# Two helices against an archaeal acetyltransferase

A histidine sits on a loop of this target, with a second histidine close by and a helix carrying charged side chains alongside. The protein is an acetyltransferase, N-acetylglutamate synthase from Halodesulfurarchaeum, and its designed partner is an 87-residue minibinder. None of these binders has been made or tested, so every structure and binding effect is a computed prediction.

Target sequence: MTRSIRRAQEHDRDQLLAVRRAAISGLTESAAEQAWIEADEPVRAALASPDTAVFVVEDHGSIAGFGWLEAGAAQRFEPPVDGQLGGVFVHPHAARSGIGTLLVEAIETRAVESGLEALGLLTPADTVPFFEAQGYSQAEVAGSESKFQPMEKRR

Starting binder: MSYEEEARRELEREVERILEEARRRGRKLSSEEIDDLYLEGMERADEITERIARKYGLSEEEASELFFKLLALVNRMLGRFKDEQNR

Predicted complex (target, then binder):
């Protein structure tokens, strides 16, 4: 009863930025620095975009995690996917509490409602097992190495 | 006094200190500066939660509940500060 899931709004921005910072704080210094820089712009863009669905999970009146769905083909995947998880971030104090699973389920429900059949994502190696548990597999992508692991789920 | 009340009082002192320093700038803060204040408040909430959890032997579930309750207080205090900035 203390947890709920909803769509994000612009006034959630400060909480989303802070939750993402906390979620990535355990990455290597180089990866964490890069992710931190990228997080501000992608989060702001996701909140502003009508084509992006941002979901938040609240716990005791605060945002404990969030993630979003970006519709659209991503040609780097082979074959291409038609949607991507832009991020799934859970505050460390809520880790292992099922919030990440709730977010992925909400995103996938939205993807099905939108007619998307293939979802992709890029994730740090440490979180690959989480997405594997959600039915994602490592993907093959065109191009050279990435600091993040591409994963996909197709229907 | 309960560990929740102890934590709440400590957080209120820390967040008020942060907001007093912000007020001393003598101007309306940008949205980026407001985002930074929230981050500072969350960091204090985290530090207080970890200290209280150690002091009272809280479980992971108890510490998580305390943390998010403290964050709710940060949100309320920041919300009032933002309203002051817009008058």

The binder meets the target through its helix 2 (positions 31 to 46 here) and helix 3 (60 to 82). Each step makes replacements in the template, the best binder so far, and is judged against it.

## The two contact helices

Step 1. What do p.Tyr38Trp and p.Phe68Ile do?

Prediction: A large loss, with no reliable placement of the binder. In the template, binder Tyr38 lies against the target helix, while Phe68 nestles among target Asp59, Ser62, Ala64, His91, His93 and Ala94. Either change of shape could spoil the fit.

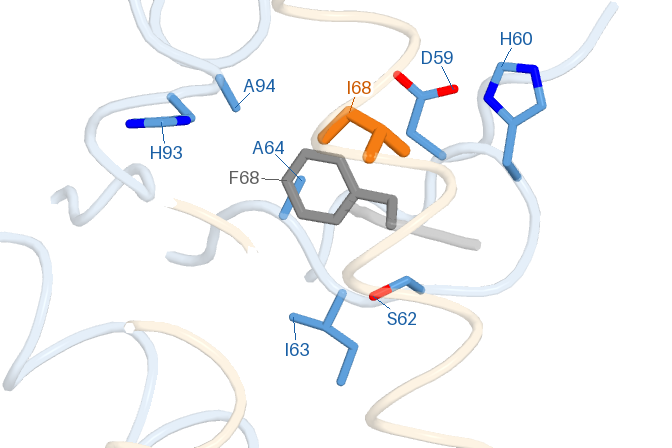
p.Phe68Ile near target Asp59, Ala64 and His93, with the old side chain gray, the new one orange and target residues blue. Only one of the repeated predictions is pictured each time, with dashes for its possible hydrogen bonds; some don't hold up in repeat predictions, and the text doesn't count them.

Step 2. How does the binder fare with p.Asp35Glu and p.Leu71Val?

Prediction: Computed binding goes down. Binder Glu35 keeps the salt bridges to target Arg13 and Arg44, but its extra length brings it near Asp40, a like charge. Val71 still touches target Ser62, though binder Phe68 and Ala72 each lose a contact there.

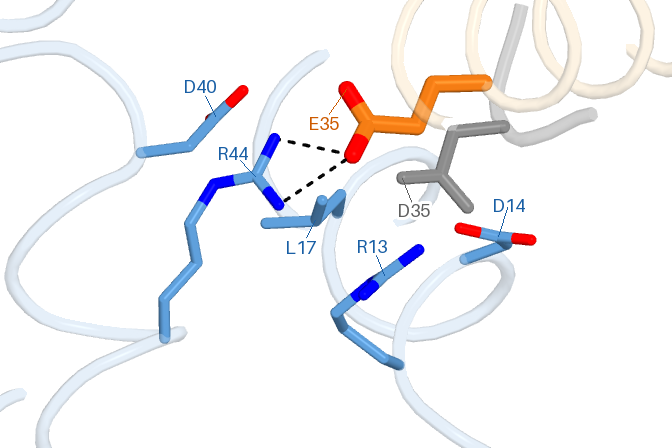
p.Asp35Glu among target Arg13, Asp14, Asp40 and Arg44.

Step 3. What follows from p.Glu32Asp with p.Leu39Lys?

Prediction: The pair is expected to hurt badly. Binder Asp32 gains a salt bridge to target Arg44, but Lys39 gives up the leucine's contact with target Ala18. It stays against target Arg21, plausibly a poor neighbor for another positive charge.

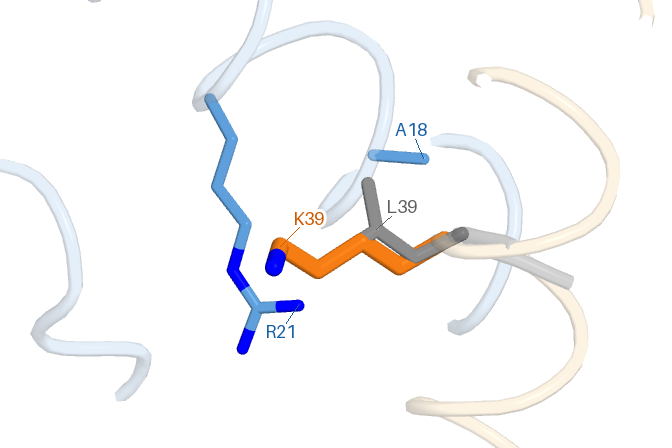
p.Leu39Lys beside target Ala18 and Arg21.

Step 4. And p.Ser31Trp with p.Lys82Tyr?

Prediction: Affinity is expected to fall. Binder Trp31 rests on target Arg13, which serine only grazed, but Tyr82 cannot keep the salt bridge to target Asp14. Binder Phe68 also loses its backbone hydrogen bond to target Ser62.

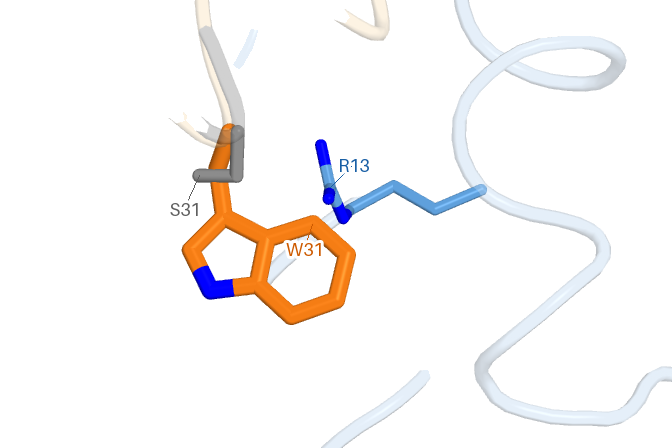
p.Ser31Trp next to target Arg13.

Step 5. What happens when p.Asp35Glu is paired with p.Glu65Trp?

Prediction: Computed binding drops sharply. Binder Glu35 again approaches target Asp40, and Trp65 lies on target His60 as glutamate did. Binder Phe68 slips from target Asp59 and Ser62, suggesting that helix 3 sits less well.

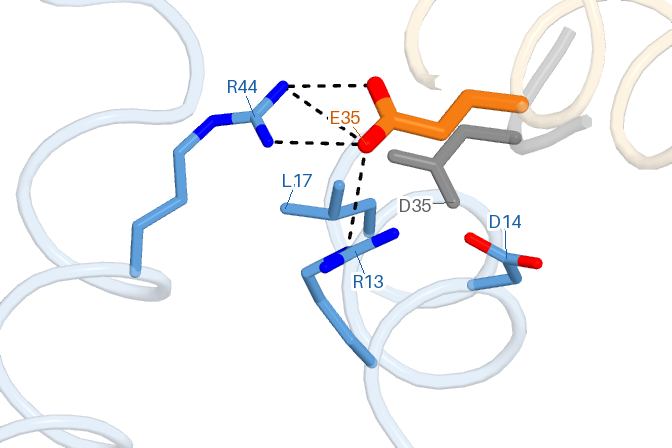
p.Asp35Glu with target Arg13, Asp14, Leu17 and Arg44.

## Target Ser62 and the helix carrying Arg13

Step 6. What is the effect of p.Glu65Gln and p.Leu71Gln?

Prediction: They are expected to reduce affinity greatly, and the binder finds no dependable position. The first removes a charge beside target His60, and the second makes a greasy contact with target Ser62 polar. Their effects cannot be separated.

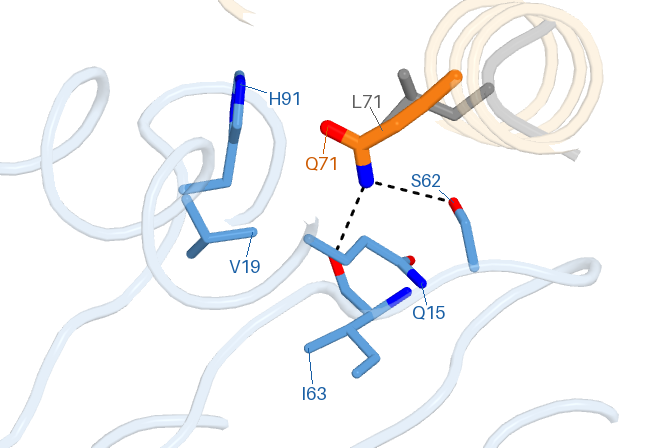
p.Leu71Gln near target Ser62, Ile63 and His91.

Step 7. What about p.Ser31Glu with p.Asp35Tyr?

Prediction: This pair is expected to help, and it becomes the template. Binder Glu31 forms a salt bridge with target Arg13. Tyr35 gives up the aspartate's salt bridges but lies across target Asp14, Leu17 and Ala18. Moving the negative charge probably keeps Arg13 paired while easing repulsion from Asp14. Binder Lys82 loses its bridge to Asp14.

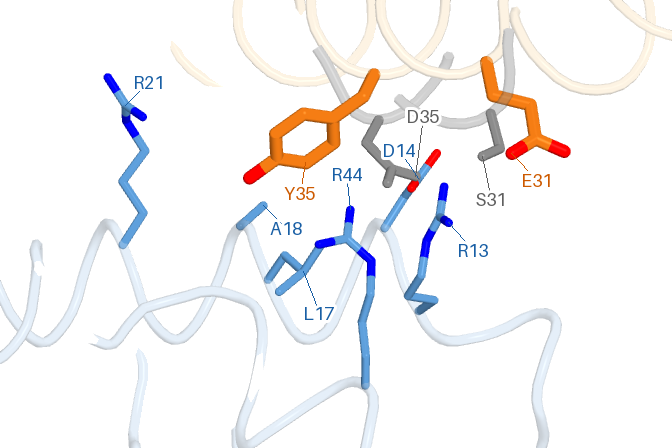
p.Asp35Tyr and p.Ser31Glu facing target Arg13, Asp14, Leu17 and Ala18.

Step 8. Where do p.Tyr35Ser and p.Tyr38Phe lead?

Prediction: To a loss in computed binding. Binder Ser35 hydrogen-bonds to target Asp14 but covers less of the helix. Phe38, lacking the hydroxyl, moves from target Gln15 and Ala18 to Asp14. The Lys82 salt bridge returns, apparently without compensating.

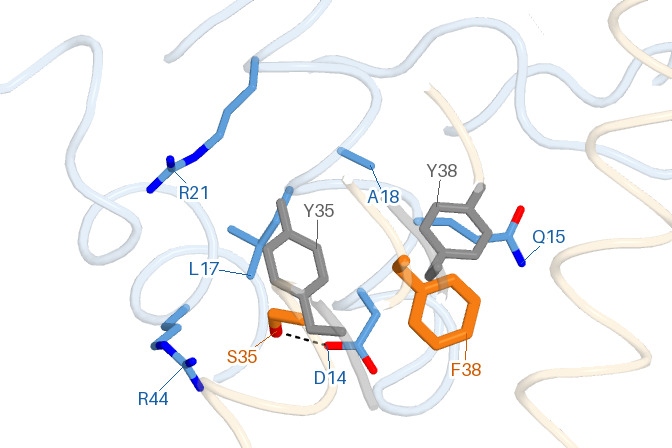
p.Tyr35Ser and p.Tyr38Phe along target Asp14, Gln15, Leu17 and Ala18.

Step 9. How do p.Tyr38Phe and p.Phe68Trp compare with the template?

Prediction: They are expected to hurt severely, and the modelled placement becomes unreliable. Tryptophan may be too bulky for the space that binder Phe68 fills between the target's strands and loop, though the change at 38 could contribute.

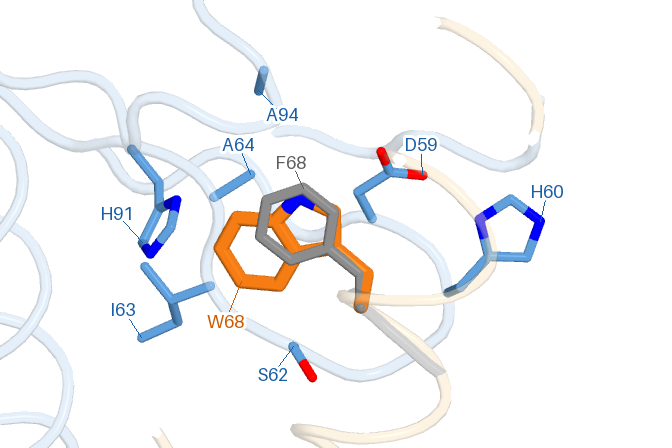
p.Phe68Trp, laid onto the template's pose, near target Asp59, Ser62, Ala64 and His91.

Step 10. What if p.Tyr35Ser comes with p.Leu39Val?

Prediction: Affinity is expected to rise, and both replacements enter the template. Binder Ser35 only brushes the target, and Val39 keeps target Ala18 while leaving Arg21. Binder Met42 now reaches target Val19, Tyr38 trades Ala18 for Asp14, and Lys82 regains its salt bridge. The smaller side chains may let helix 2 settle better. Ser35 also appeared in step 8, so its partners evidently matter.

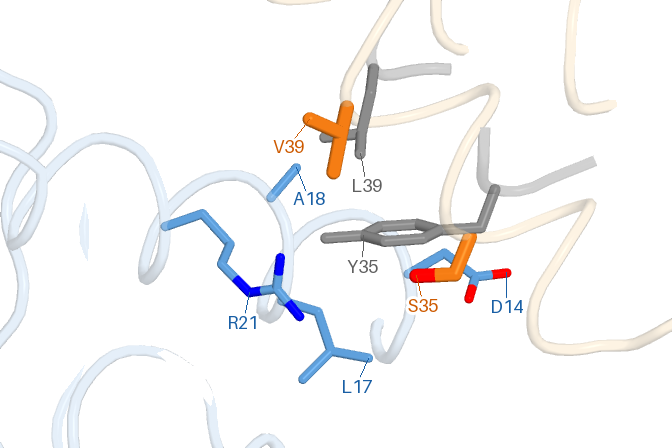
p.Tyr35Ser and p.Leu39Val opposite target Asp14, Leu17, Ala18 and Arg21.

## The target's histidine loop and its surroundings

Step 11. What comes of p.Ser35Arg and p.Phe67Thr?

Prediction: A steep predicted loss. Binder Arg35 pairs with target Asp40 but also nears the positive Arg21. Thr67 hydrogen-bonds to target His93, yet no longer reaches His91, which the phenyl ring also covered.

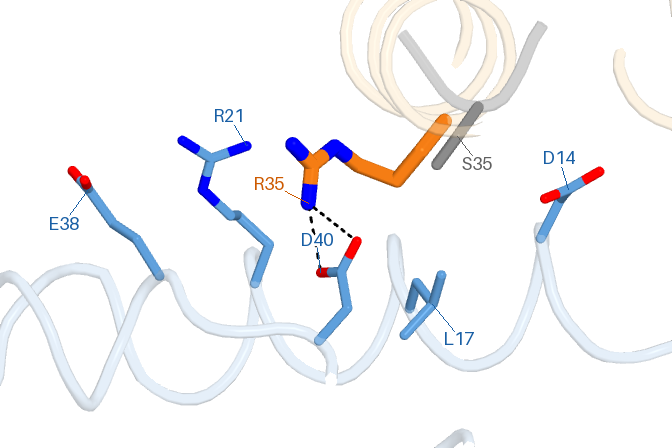
p.Ser35Arg among target Leu17, Arg21 and Asp40.

Step 12. How does the template respond to p.Met42Tyr and p.Phe68Asn?

Prediction: Computed binding goes far down. Binder Tyr42 retains target Ala18 but loses Val19 and His91. Asn68 hydrogen-bonds to target Asp59 and Ser62 while abandoning Ala64, His91, His93 and Ala94. The polar bonds seem a poor exchange for buried surface.

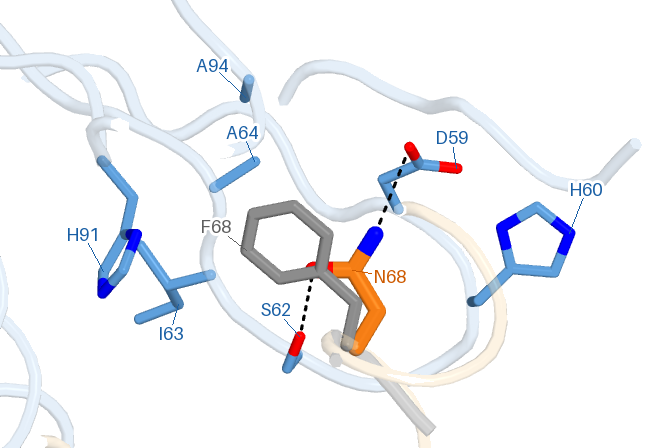
p.Phe68Asn with target Asp59, Ser62, Ala64 and His91.

Step 13. What changes with p.Tyr38His and p.Phe67Trp?

Prediction: Expected affinity is much lower. Binder His38 hydrogen-bonds to target Asp14 but leaves Gln15, and Trp67 still contacts target His91 and His93. The whole binder shifts, perhaps to accommodate the larger ring, losing contacts with target Arg13 and Val19.

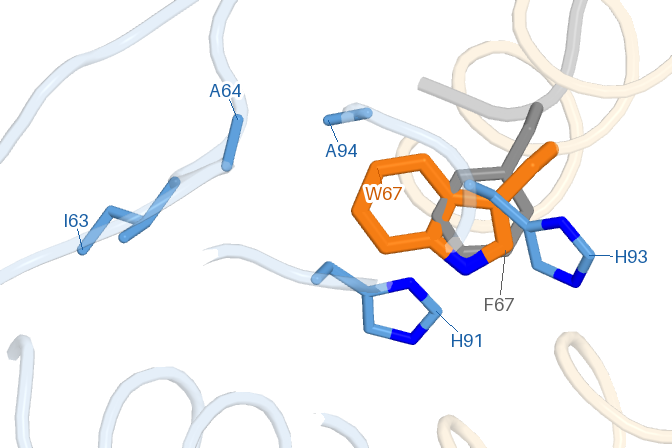
p.Phe67Trp against target His91 and His93.

Step 14. What do p.Asn75Tyr and p.Lys82Leu bring?

Prediction: Computed binding is essentially unchanged, and the template stays. Binder Tyr75 touches target Gln15 without the asparagine's hydrogen bond, and Leu82 makes no lasting contact. The salt bridges from binder positions 82 and 31 both disappear, so they may be dispensable, unless the new ring offsets them.

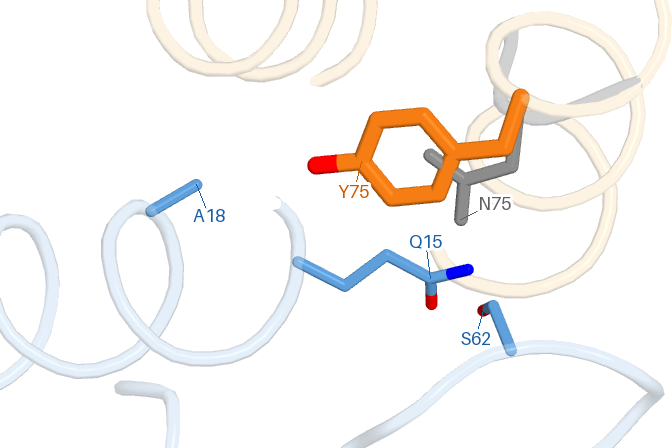
p.Asn75Tyr near target Gln15, Ala18 and Ser62.

Step 15. And p.Asp46Asn with p.Leu71Gln?

Prediction: These are expected to reduce affinity substantially. Binder Asn46 keeps the hydrogen bond to target His93, and Gln71 adds others to target Ser62 and the Ile63 backbone. However, binder Met42 loses target Val19 and His91, and Tyr38 loses Gln15. Burying a polar amide may cost more than its bonds repay.

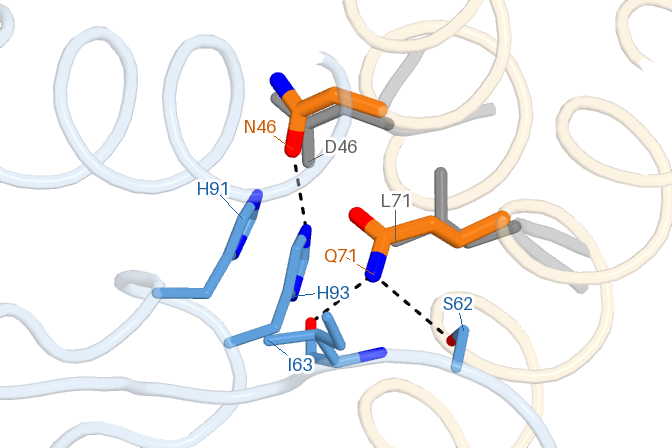
p.Leu71Gln and p.Asp46Asn with target Ser62, Ile63, His91 and His93.

Step 16. What is the result of p.Tyr38Glu and p.Phe67Tyr?

Prediction: A major loss, with no trustworthy model of the complex. Binder Glu38 would put a negative charge beside target Asp14, and Tyr67 would add a hydroxyl by the target histidines. Either might be responsible.

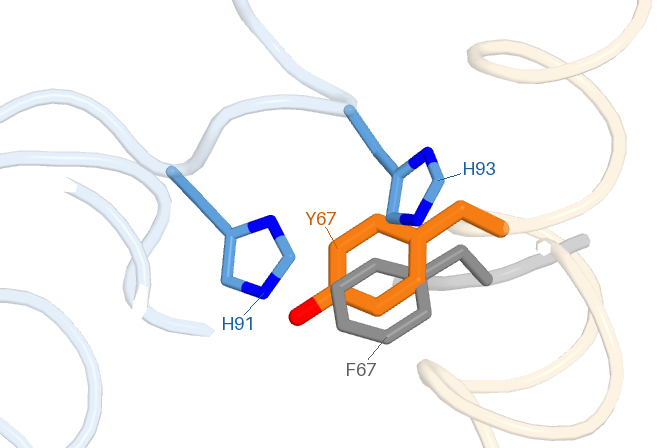
p.Phe67Tyr beside target His91 and His93.

Step 17. How do p.Glu31Asn and p.Phe67Ile fare?

Prediction: They are expected to hurt greatly, and the binder's position is uncertain. Binder Asn31 cannot form a salt bridge with target Arg13, and Ile67 has no flat ring for the histidines. Since step 14 tolerated losing that bridge, the ring is the likelier cause.

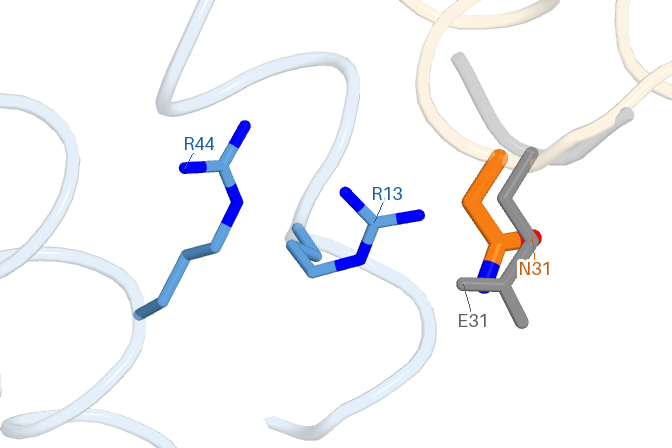
p.Glu31Asn near target Arg13 and Arg44.

## The whole interface

The best design is the template from step 10, which differs from the start by p.Ser31Glu, p.Asp35Ser and p.Leu39Val. It shows a large predicted gain over the starting binder, and its interface is modelled with confidence.

Final binder: MSYEEEARRELEREVERILEEARRRGRKLSEEEISDLYVEGMERADEITERIARKYGLSEEEASELFFKLLALVNRMLGRFKDEQNR

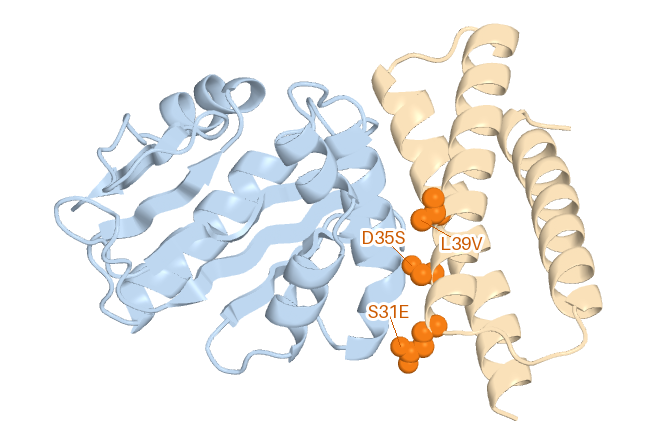
The final complex, with the target pale blue, the binder pale orange and side chains that differ from the start as orange spheres.

Replacements came in pairs, so preferences at single positions are inferences. The predictions favor a nonpolar core: binder Phe67 against target His91 and His93, Phe68 between that loop and Asp59 and Ala64, Leu71 on Ser62, and Met42 spanning Ala18, Val19 and His91. Around it, binder Asp46 and Ser64 hydrogen-bond to target His93, and Glu65 and Lys69 flank His60.

Along the target helix, the predictions favor binder Tyr38 against Asp14 and Gln15, a compact nonpolar residue at 39 over Ala18, an uncharged one at 35, and glutamate at 31 facing Arg13. Binder positions 75 and 82 look more forgiving.

Avoid placing like charges near target Asp14, Asp40 or Arg21, and avoid trading core packing for hydrogen bonds. Every variant that altered binder Phe67 or Phe68, whether to a larger, smaller or more polar side chain, came with a large predicted loss.